Side-chain replacements in a minibinder against a bacterial carboxypeptidase regulatory-like domain

The target was a bacterial carboxypeptidase regulatory-like domain-containing protein, possibly just one domain of the full protein. Its site combined strands, which held Tyr62, Ser63, Glu64, Ala65, Ile76 and Gly77, with loops, which held an aspartate and several aromatic and other nonpolar side chains.

Target sequence: MIKKLVFFSFAFIFLACNSNNDDDGTNCTDQFVYGLSITVRDAVTEQIISENITLTATDGNYSEALMTFSGSTNFIGAGEREGTYTIQVLADGYESFTSDEIVVNADECHVITEERTFQLQPL

Starting binder, 66 residues in three helices: NDPYRSRFSMFQRIFQKGLNSGNVELMEYALRLARQLLEQVGDDEEFREKYEHMEQQFEEFKRRNQ

Predicted complex (target, then binder):
């Protein structure tokens, strides 16, 4: 007689929102990706310029100064931020430089880092 | 809906991500962005207080993880 199993009829705790349908992109890492990575060189000597220099990335009315970290000479910015950037470079002893437009796009997870090397002409 | 307030909130979230993961470089990046914005808005008192709070959290993190 199996009638006792029927008394444990399910308390239907249907969590109707059990799993979200917005799982697309759940395979993304949680790393933080910079959209811009810029190296600056002297156009004559090819030596890296990392001191007394300012790089400003502009996208419409948004702007940020790019920065280096300890132990690194490349300038980074546009952290997880898509955009169309123009970069102005000002460095003591060099002609000012303005880049062409650099489009930072993203895949489904992160921005895709755009790497550039700029050559500055000495005064 | 102030664009500066929206941007500042984004920088606070980036900072918090750095703090939660122990990522010193990310915290420095977020602090740099917040500082630049504070200079753009002319030293707004609310933004200055929020910036100083993040800076204090960063210094505390560094002390605890020496």
């Amino acid at each position: 007689m199996i009638k006792k199993l029927v008394f444990f009829s399910f308390a239907f705790i249907f969590l109707a929102c059990n799993s979200n349908n917005d799982d697309d992109g759940t395979n993304c890492t949680d790393q933080f990706v910079y959209g811009l990575s810029i190296t600056v060189r002297d156009a004559v000597t090819e030596q890296i310029i990392s001191e007394n220099i300012t790089l400003t990335a502009t996208d419409g009315n948004y702007s940020e100064a790019l920065m280096t970290f300890s132990g690194s000479t490349n300038f980074i910015g546009a952290g997880e931020r898509e955009g169309t950037y123009t970069i102005q470079v000002l460095a003591d002893g060099y002609e000012s430089f303005t880049s062409d437009e650099i489009v930072v796009n993203a895949d489904e997870c992160h921005v895709i880092t755009e790497e550039r090397t700029f050559q500055l002409q000495p005064l | 809906n102030d664009p500066y307030r929206s941007r500042f909130s984004m920088f606070q979230r980036i900072f918090q991500k750095g703090l939660n993961s122990g990522n010193v470089e990310l915290m420095e990046y977020a602090l740099r962005l917040a500082r630049q914005l504070l200079e753009q808005v002319g030293d707004d008192e609310e933004f200055r207080e929020k910036y100083e709070h993040m800076e204090q959290q960063f210094e505390e993190f560094k002390r605890r993880n020496q």

All structures and outcomes here were computed rather than measured, and every statement about binding rests on a predicted interface score.

The starting design was the first lead. From its first helix, Arg7 met the target's Asn61 and Tyr62, while Ile14 and Lys17 lay against the target's Phe32. Its second helix contributed Glu25, Leu26, Tyr29, Arg32, Leu33 and Gln36.

The first round replaced Lys17 with Arg, and the variant was predicted to bind much worse. The lysine had hydrogen-bonded to the backbone of the target's Asp30 and rested against Phe32. With arginine, the binder could not be placed reliably. The charge was unchanged, so the broader guanidinium group may have fitted this loop poorly.

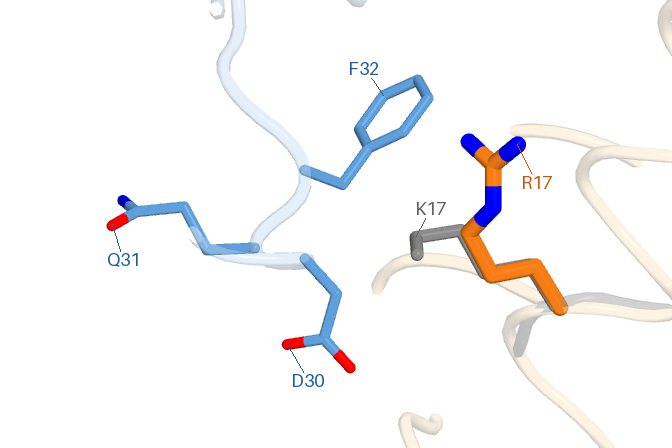
Lys17 to Arg, overlaid on the earlier pose near the target's Asp30, Gln31 and Phe32, with the old side chain gray, the new one orange and target residues blue. Dashes in these pictures mark polar contacts in a single prediction; the text follows the consensus of the predictions, so the two can differ.

Round two, Asn20 to Arg in the first helix, was far inferior by the score. Neither side chain held a lasting contact with the target, so the contacts offered no explanation.

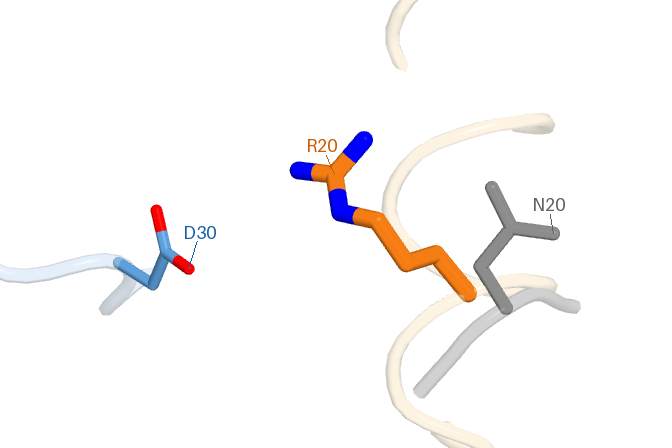
Asn20 to Arg, with the target's Asp30.

In round three, Tyr29 to Met was predicted to diminish binding sharply. The tyrosine had nestled among the target's Phe32, Tyr34, Met67, Ile76, Gly77 and Gly79, hydrogen-bonding to Glu64 and the backbone of Ala78 and Gly79. The variant had no dependable binding mode. Methionine is nonpolar but lacks both the flat ring and the hydroxyl, and this pocket probably suited their combination.

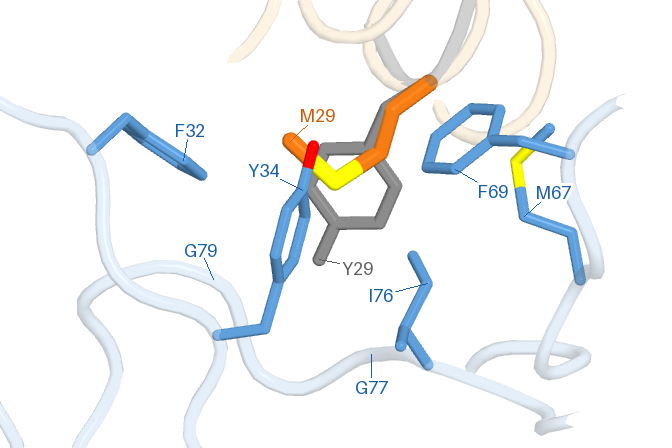
Tyr29 to Met, overlaid on the earlier pose among the target's Phe32, Tyr34, Met67, Phe69, Ile76, Gly77 and Gly79.

Round four combined Ile14 to Tyr, Lys17 to Tyr, Leu26 to Phe and Glu28 to Arg. It was predicted to bind far worse. The first three positions had surrounded the target's Phe32, while Glu28 only grazed Met67 and Phe69. No convincing complex emerged. The added rings may have crowded Phe32, although no single replacement could be blamed.

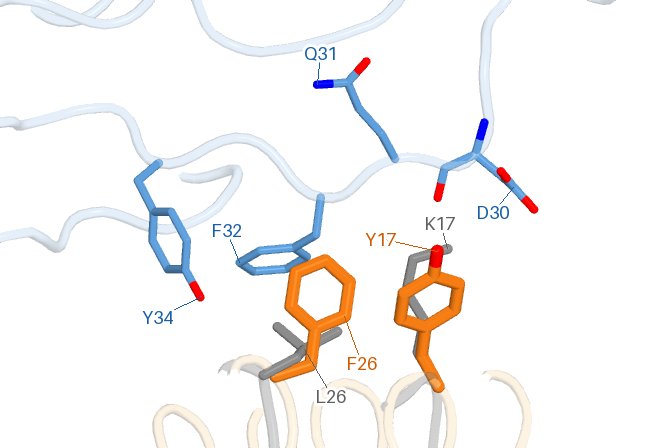
Lys17 to Tyr and Leu26 to Phe, overlaid on the earlier pose near the target's Asp30, Gln31, Phe32 and Tyr34.

Ile14 to Leu, Leu26 to Met, Glu28 to Lys and Gln36 to Met made up round five, which was also far inferior by the score. The binder's placement became uncertain. The replacements beside the target's Phe32 stayed nonpolar but changed shape, and methionine lacked the amide with which Gln36 had probably hydrogen-bonded to the backbone of the target's Ala65. Either effect, or the charge reversal at 28, could have contributed.

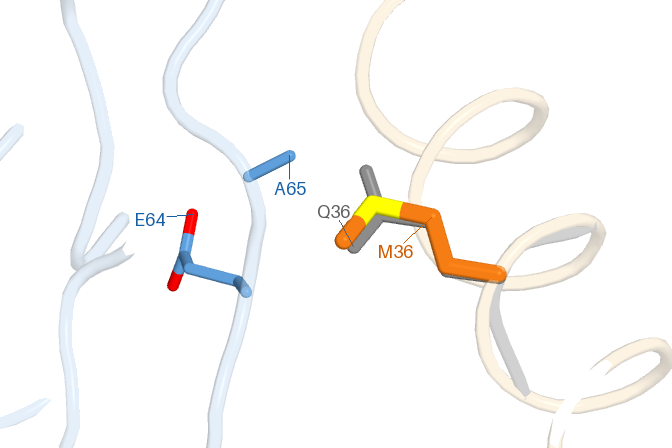
Gln36 to Met, overlaid on the earlier pose beside the target's Glu64 and Ala65.

Round six brought together Arg7 to Gln, Phe11 to Tyr, Tyr29 to Gln and Gln40 to Asn, and predicted binding fell steeply. Arg7 had hydrogen-bonded to the backbone of the target's Asn61 and leaned on Tyr62. Phe11 and Gln40 had only brushed Tyr62 and Ser63, respectively. The variant found no reliable position. Given round three, losing the Tyr29 ring was a plausible cause, though not an isolated one.

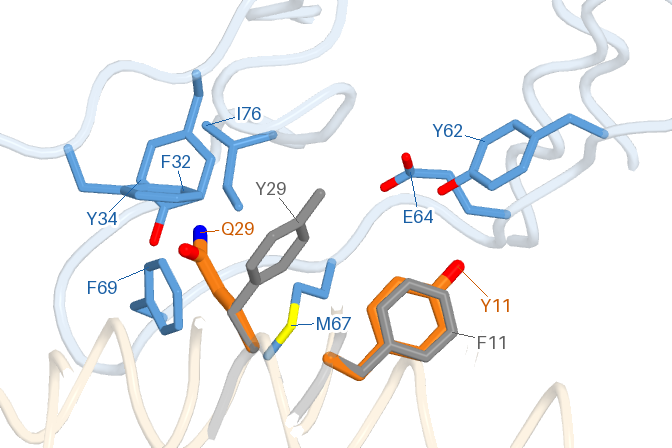
Tyr29 to Gln and Phe11 to Tyr, overlaid on the earlier pose with the target's Phe32, Tyr34, Tyr62, Glu64, Met67, Phe69 and Ile76.

For round seven, Arg7 to Gln, Glu25 to Ala, Tyr29 to Ile and Gln36 to Met were made together. The result was predicted to bind much worse, and its docking was again unresolved. Alanine shortened a side chain that had reached the target's Phe69, and branched isoleucine could supply neither the ring nor the hydroxyl of Tyr29. The pocket was again a suspect, but the effects could not be separated.

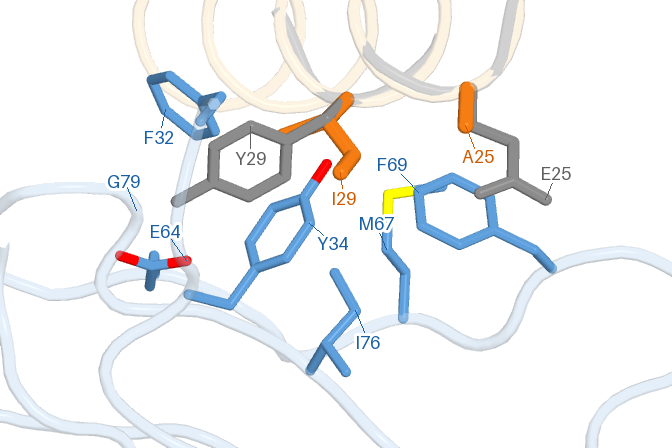
Tyr29 to Ile and Glu25 to Ala, overlaid on the earlier pose with the target's Phe32, Tyr34, Glu64, Met67, Phe69, Ile76 and Gly79.

Round eight changed the binder's Arg64 to Ala and left predicted binding about the same. This third-helix position made no persistent contact with the target in either form, which likely explained its tolerance.

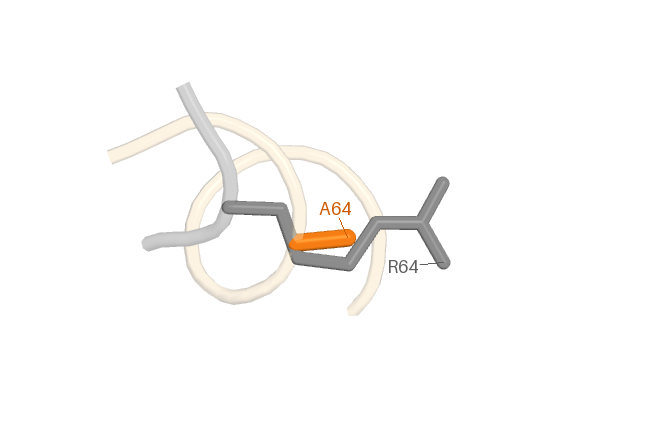
Arg64 to Ala, with no target residue near enough to draw.

In round nine, Glu25 to Gln was predicted to diminish binding greatly. The glutamate, in the second helix, had lain against the target's Phe69, and the variant gave no trustworthy complex. Glutamine is nearly the same size, so the lost negative charge may have mattered, but the contact with Phe69 did not show why.

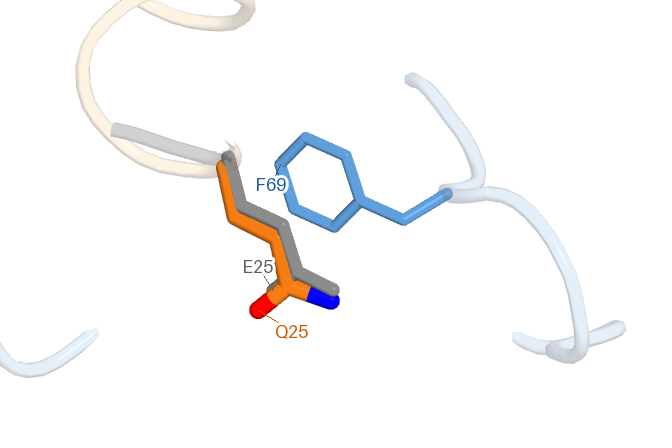
Glu25 to Gln, overlaid on the earlier pose beside the target's Phe69.

Round ten tried Arg7 to Gln alone, and it was predicted to boost binding. Glutamine gave up the hydrogen bond to the backbone of the target's Asn61 but stayed against Tyr62, and the binder's Phe11 now settled on Tyr62 as well. The shorter, neutral side chain may have let the two rings approach. This also suggested that the losses in rounds six and seven came from the other replacements. The variant became the current lead.

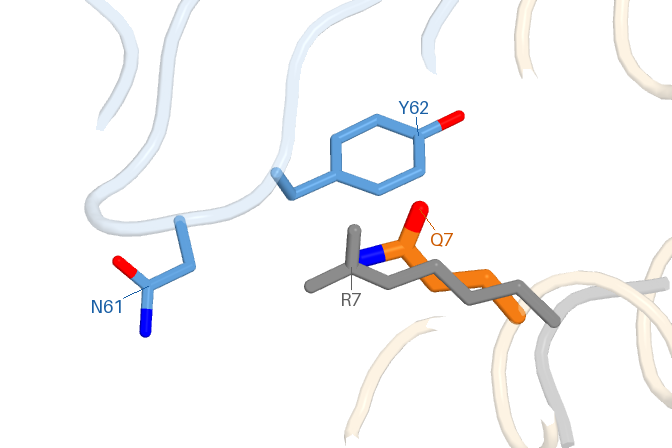
Arg7 to Gln, with the target's Asn61 and Tyr62.

Round eleven, Gln40 to Lys in the second helix, was level with the current lead by the score. Where glutamine had only skimmed the target's Ser63, lysine hydrogen-bonded to both its side chain and its backbone. Exposed hydrogen bonds compete with water, which may be why they brought no clear gain. The replacement was not kept.

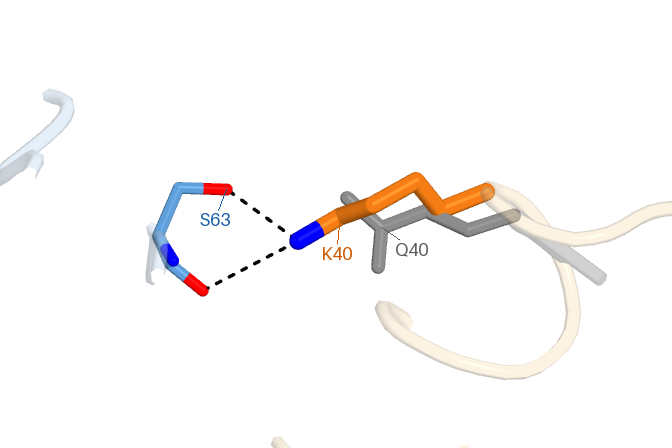
Gln40 to Lys, beside the target's Ser63.

Round twelve combined Pro3 to Glu, Met10 to Thr and Asn20 to Arg in the first helix with Gln40 to Lys, and was predicted to bind better. Glu3 lightly touched the target's Asn61, where proline had made no regular contact. Thr10 lost the packing that methionine had made with the target's Tyr62 and Arg81, and Arg20 held no stable contact. Lys40 again bonded to Ser63, while the unchanged Lys17 gained a salt bridge with the target's Asp30.

No one replacement could be credited. Lys40 alone had been neutral, and Arg20 had been strongly unfavorable in the starting design, so its effect apparently depended on the surrounding sequence. All four were carried into the new lead.

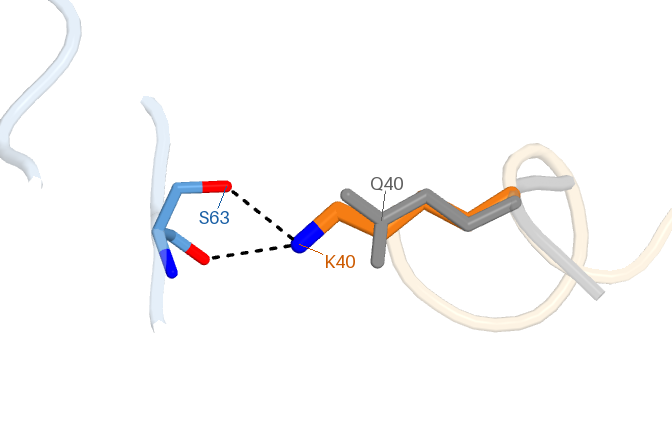
Gln40 to Lys in the combined variant, beside the target's Ser63.

In round thirteen, Ser21 to Lys in the first helix made little difference to predicted binding. The serine had no lasting contact, whereas lysine formed a salt bridge with the target's Asp30. However, Lys17 no longer rested on Phe32, and the gain and loss may have cancelled. The current lead stood.

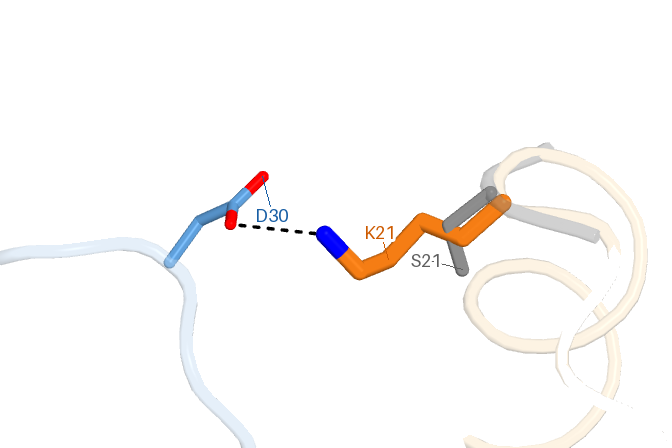
Ser21 to Lys, with the target's Asp30.

Round fourteen replaced Glu28 with Phe in the second helix, and the variant was predicted to bind about as well as the current lead. The glutamate had only grazed the target's Phe69, while the new ring lay against Met67. This nonpolar pairing was perhaps too peripheral to help, and it was not adopted.

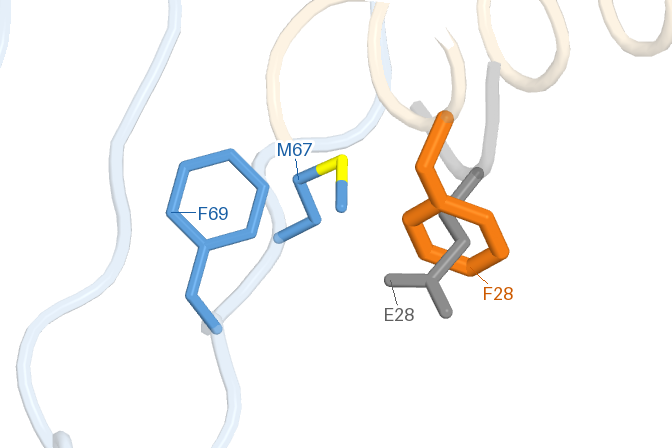
Glu28 to Phe, with the target's Met67 and Phe69.

Leu38 to Val, in round fifteen, was comparable by the score and was not retained. Neither side chain at this second-helix position engaged the target steadily. The binder's Lys17 picked up packing against the target's Asp30, without evident benefit.

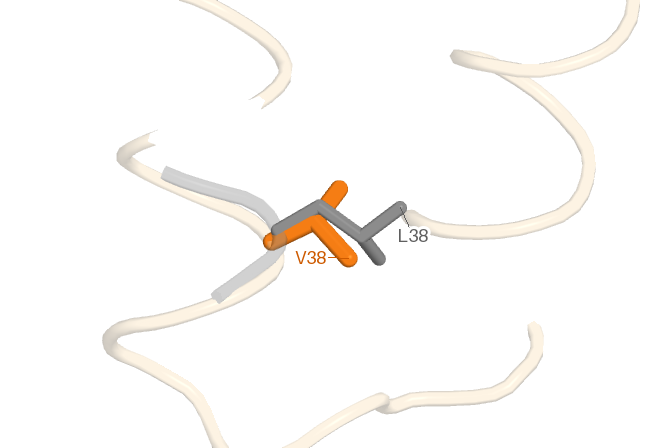
Leu38 to Val, with no target residue within drawing range.

Round sixteen, Arg48 to Glu, left predicted binding essentially unchanged, and the current lead remained. Neither residue kept contact with the target, consistent with a charge reversal being tolerated at this third-helix position.

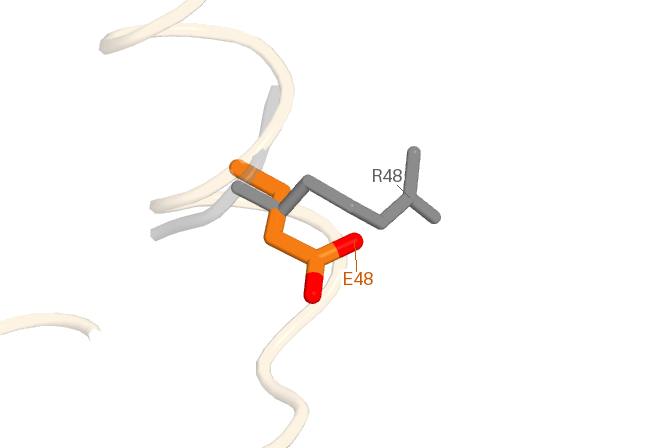
Arg48 to Glu, with no target residue close enough to show.

The best design overall came from round twelve and carried Pro3 to Glu, Arg7 to Gln, Met10 to Thr, Asn20 to Arg and Gln40 to Lys. It was predicted to bind far better than the start, with a confidently modelled interface.

Final binder: NDEYRSQFSTFQRIFQKGLRSGNVELMEYALRLARQLLEKVGDDEEFREKYEHMEQQFEEFKRRNQ

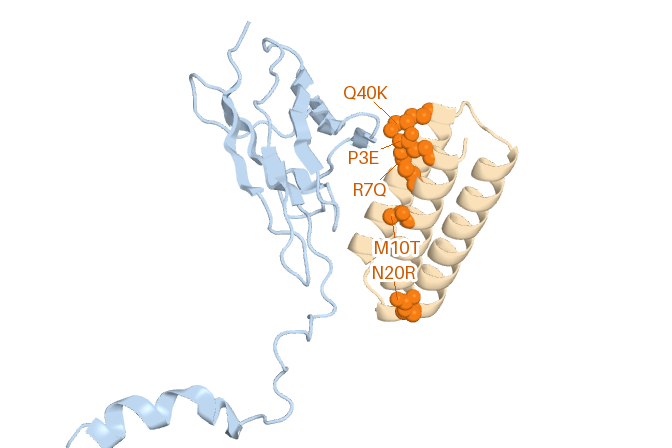
The final complex, with the target pale blue, the binder pale orange and side chains that differ from the start as orange spheres.

The predictions favored a binder anchored by Tyr29, with its ring in the pocket lined by the target's Phe32, Tyr34, Met67 and Ile76 and its hydroxyl available for hydrogen bonding. Around the target's Phe32 and Asp30, they favored aliphatic Ile14 and Leu26 with a lysine at 17. At the target's Tyr62, they preferred neutral Gln7 to arginine, with Phe11 alongside. Along the second helix, acidic Glu25 lay on the target's Phe69, Arg32 on Met67 and Leu33 on Glu64, while polar Gln36 and Lys40 bonded to Ala65 and Ser63. Arg32 and Leu33 were never varied, and Ile14, Leu26 and Gln36 changed only in groups, so their requirements were less certain.

The predictions argued against removing the Tyr29 ring, crowding the target's Phe32 with aromatics, and even the conservative replacements Lys17 to Arg and Glu25 to Gln. Extra contacts from positions 21, 28 or 40 brought no clear predicted gain on their own.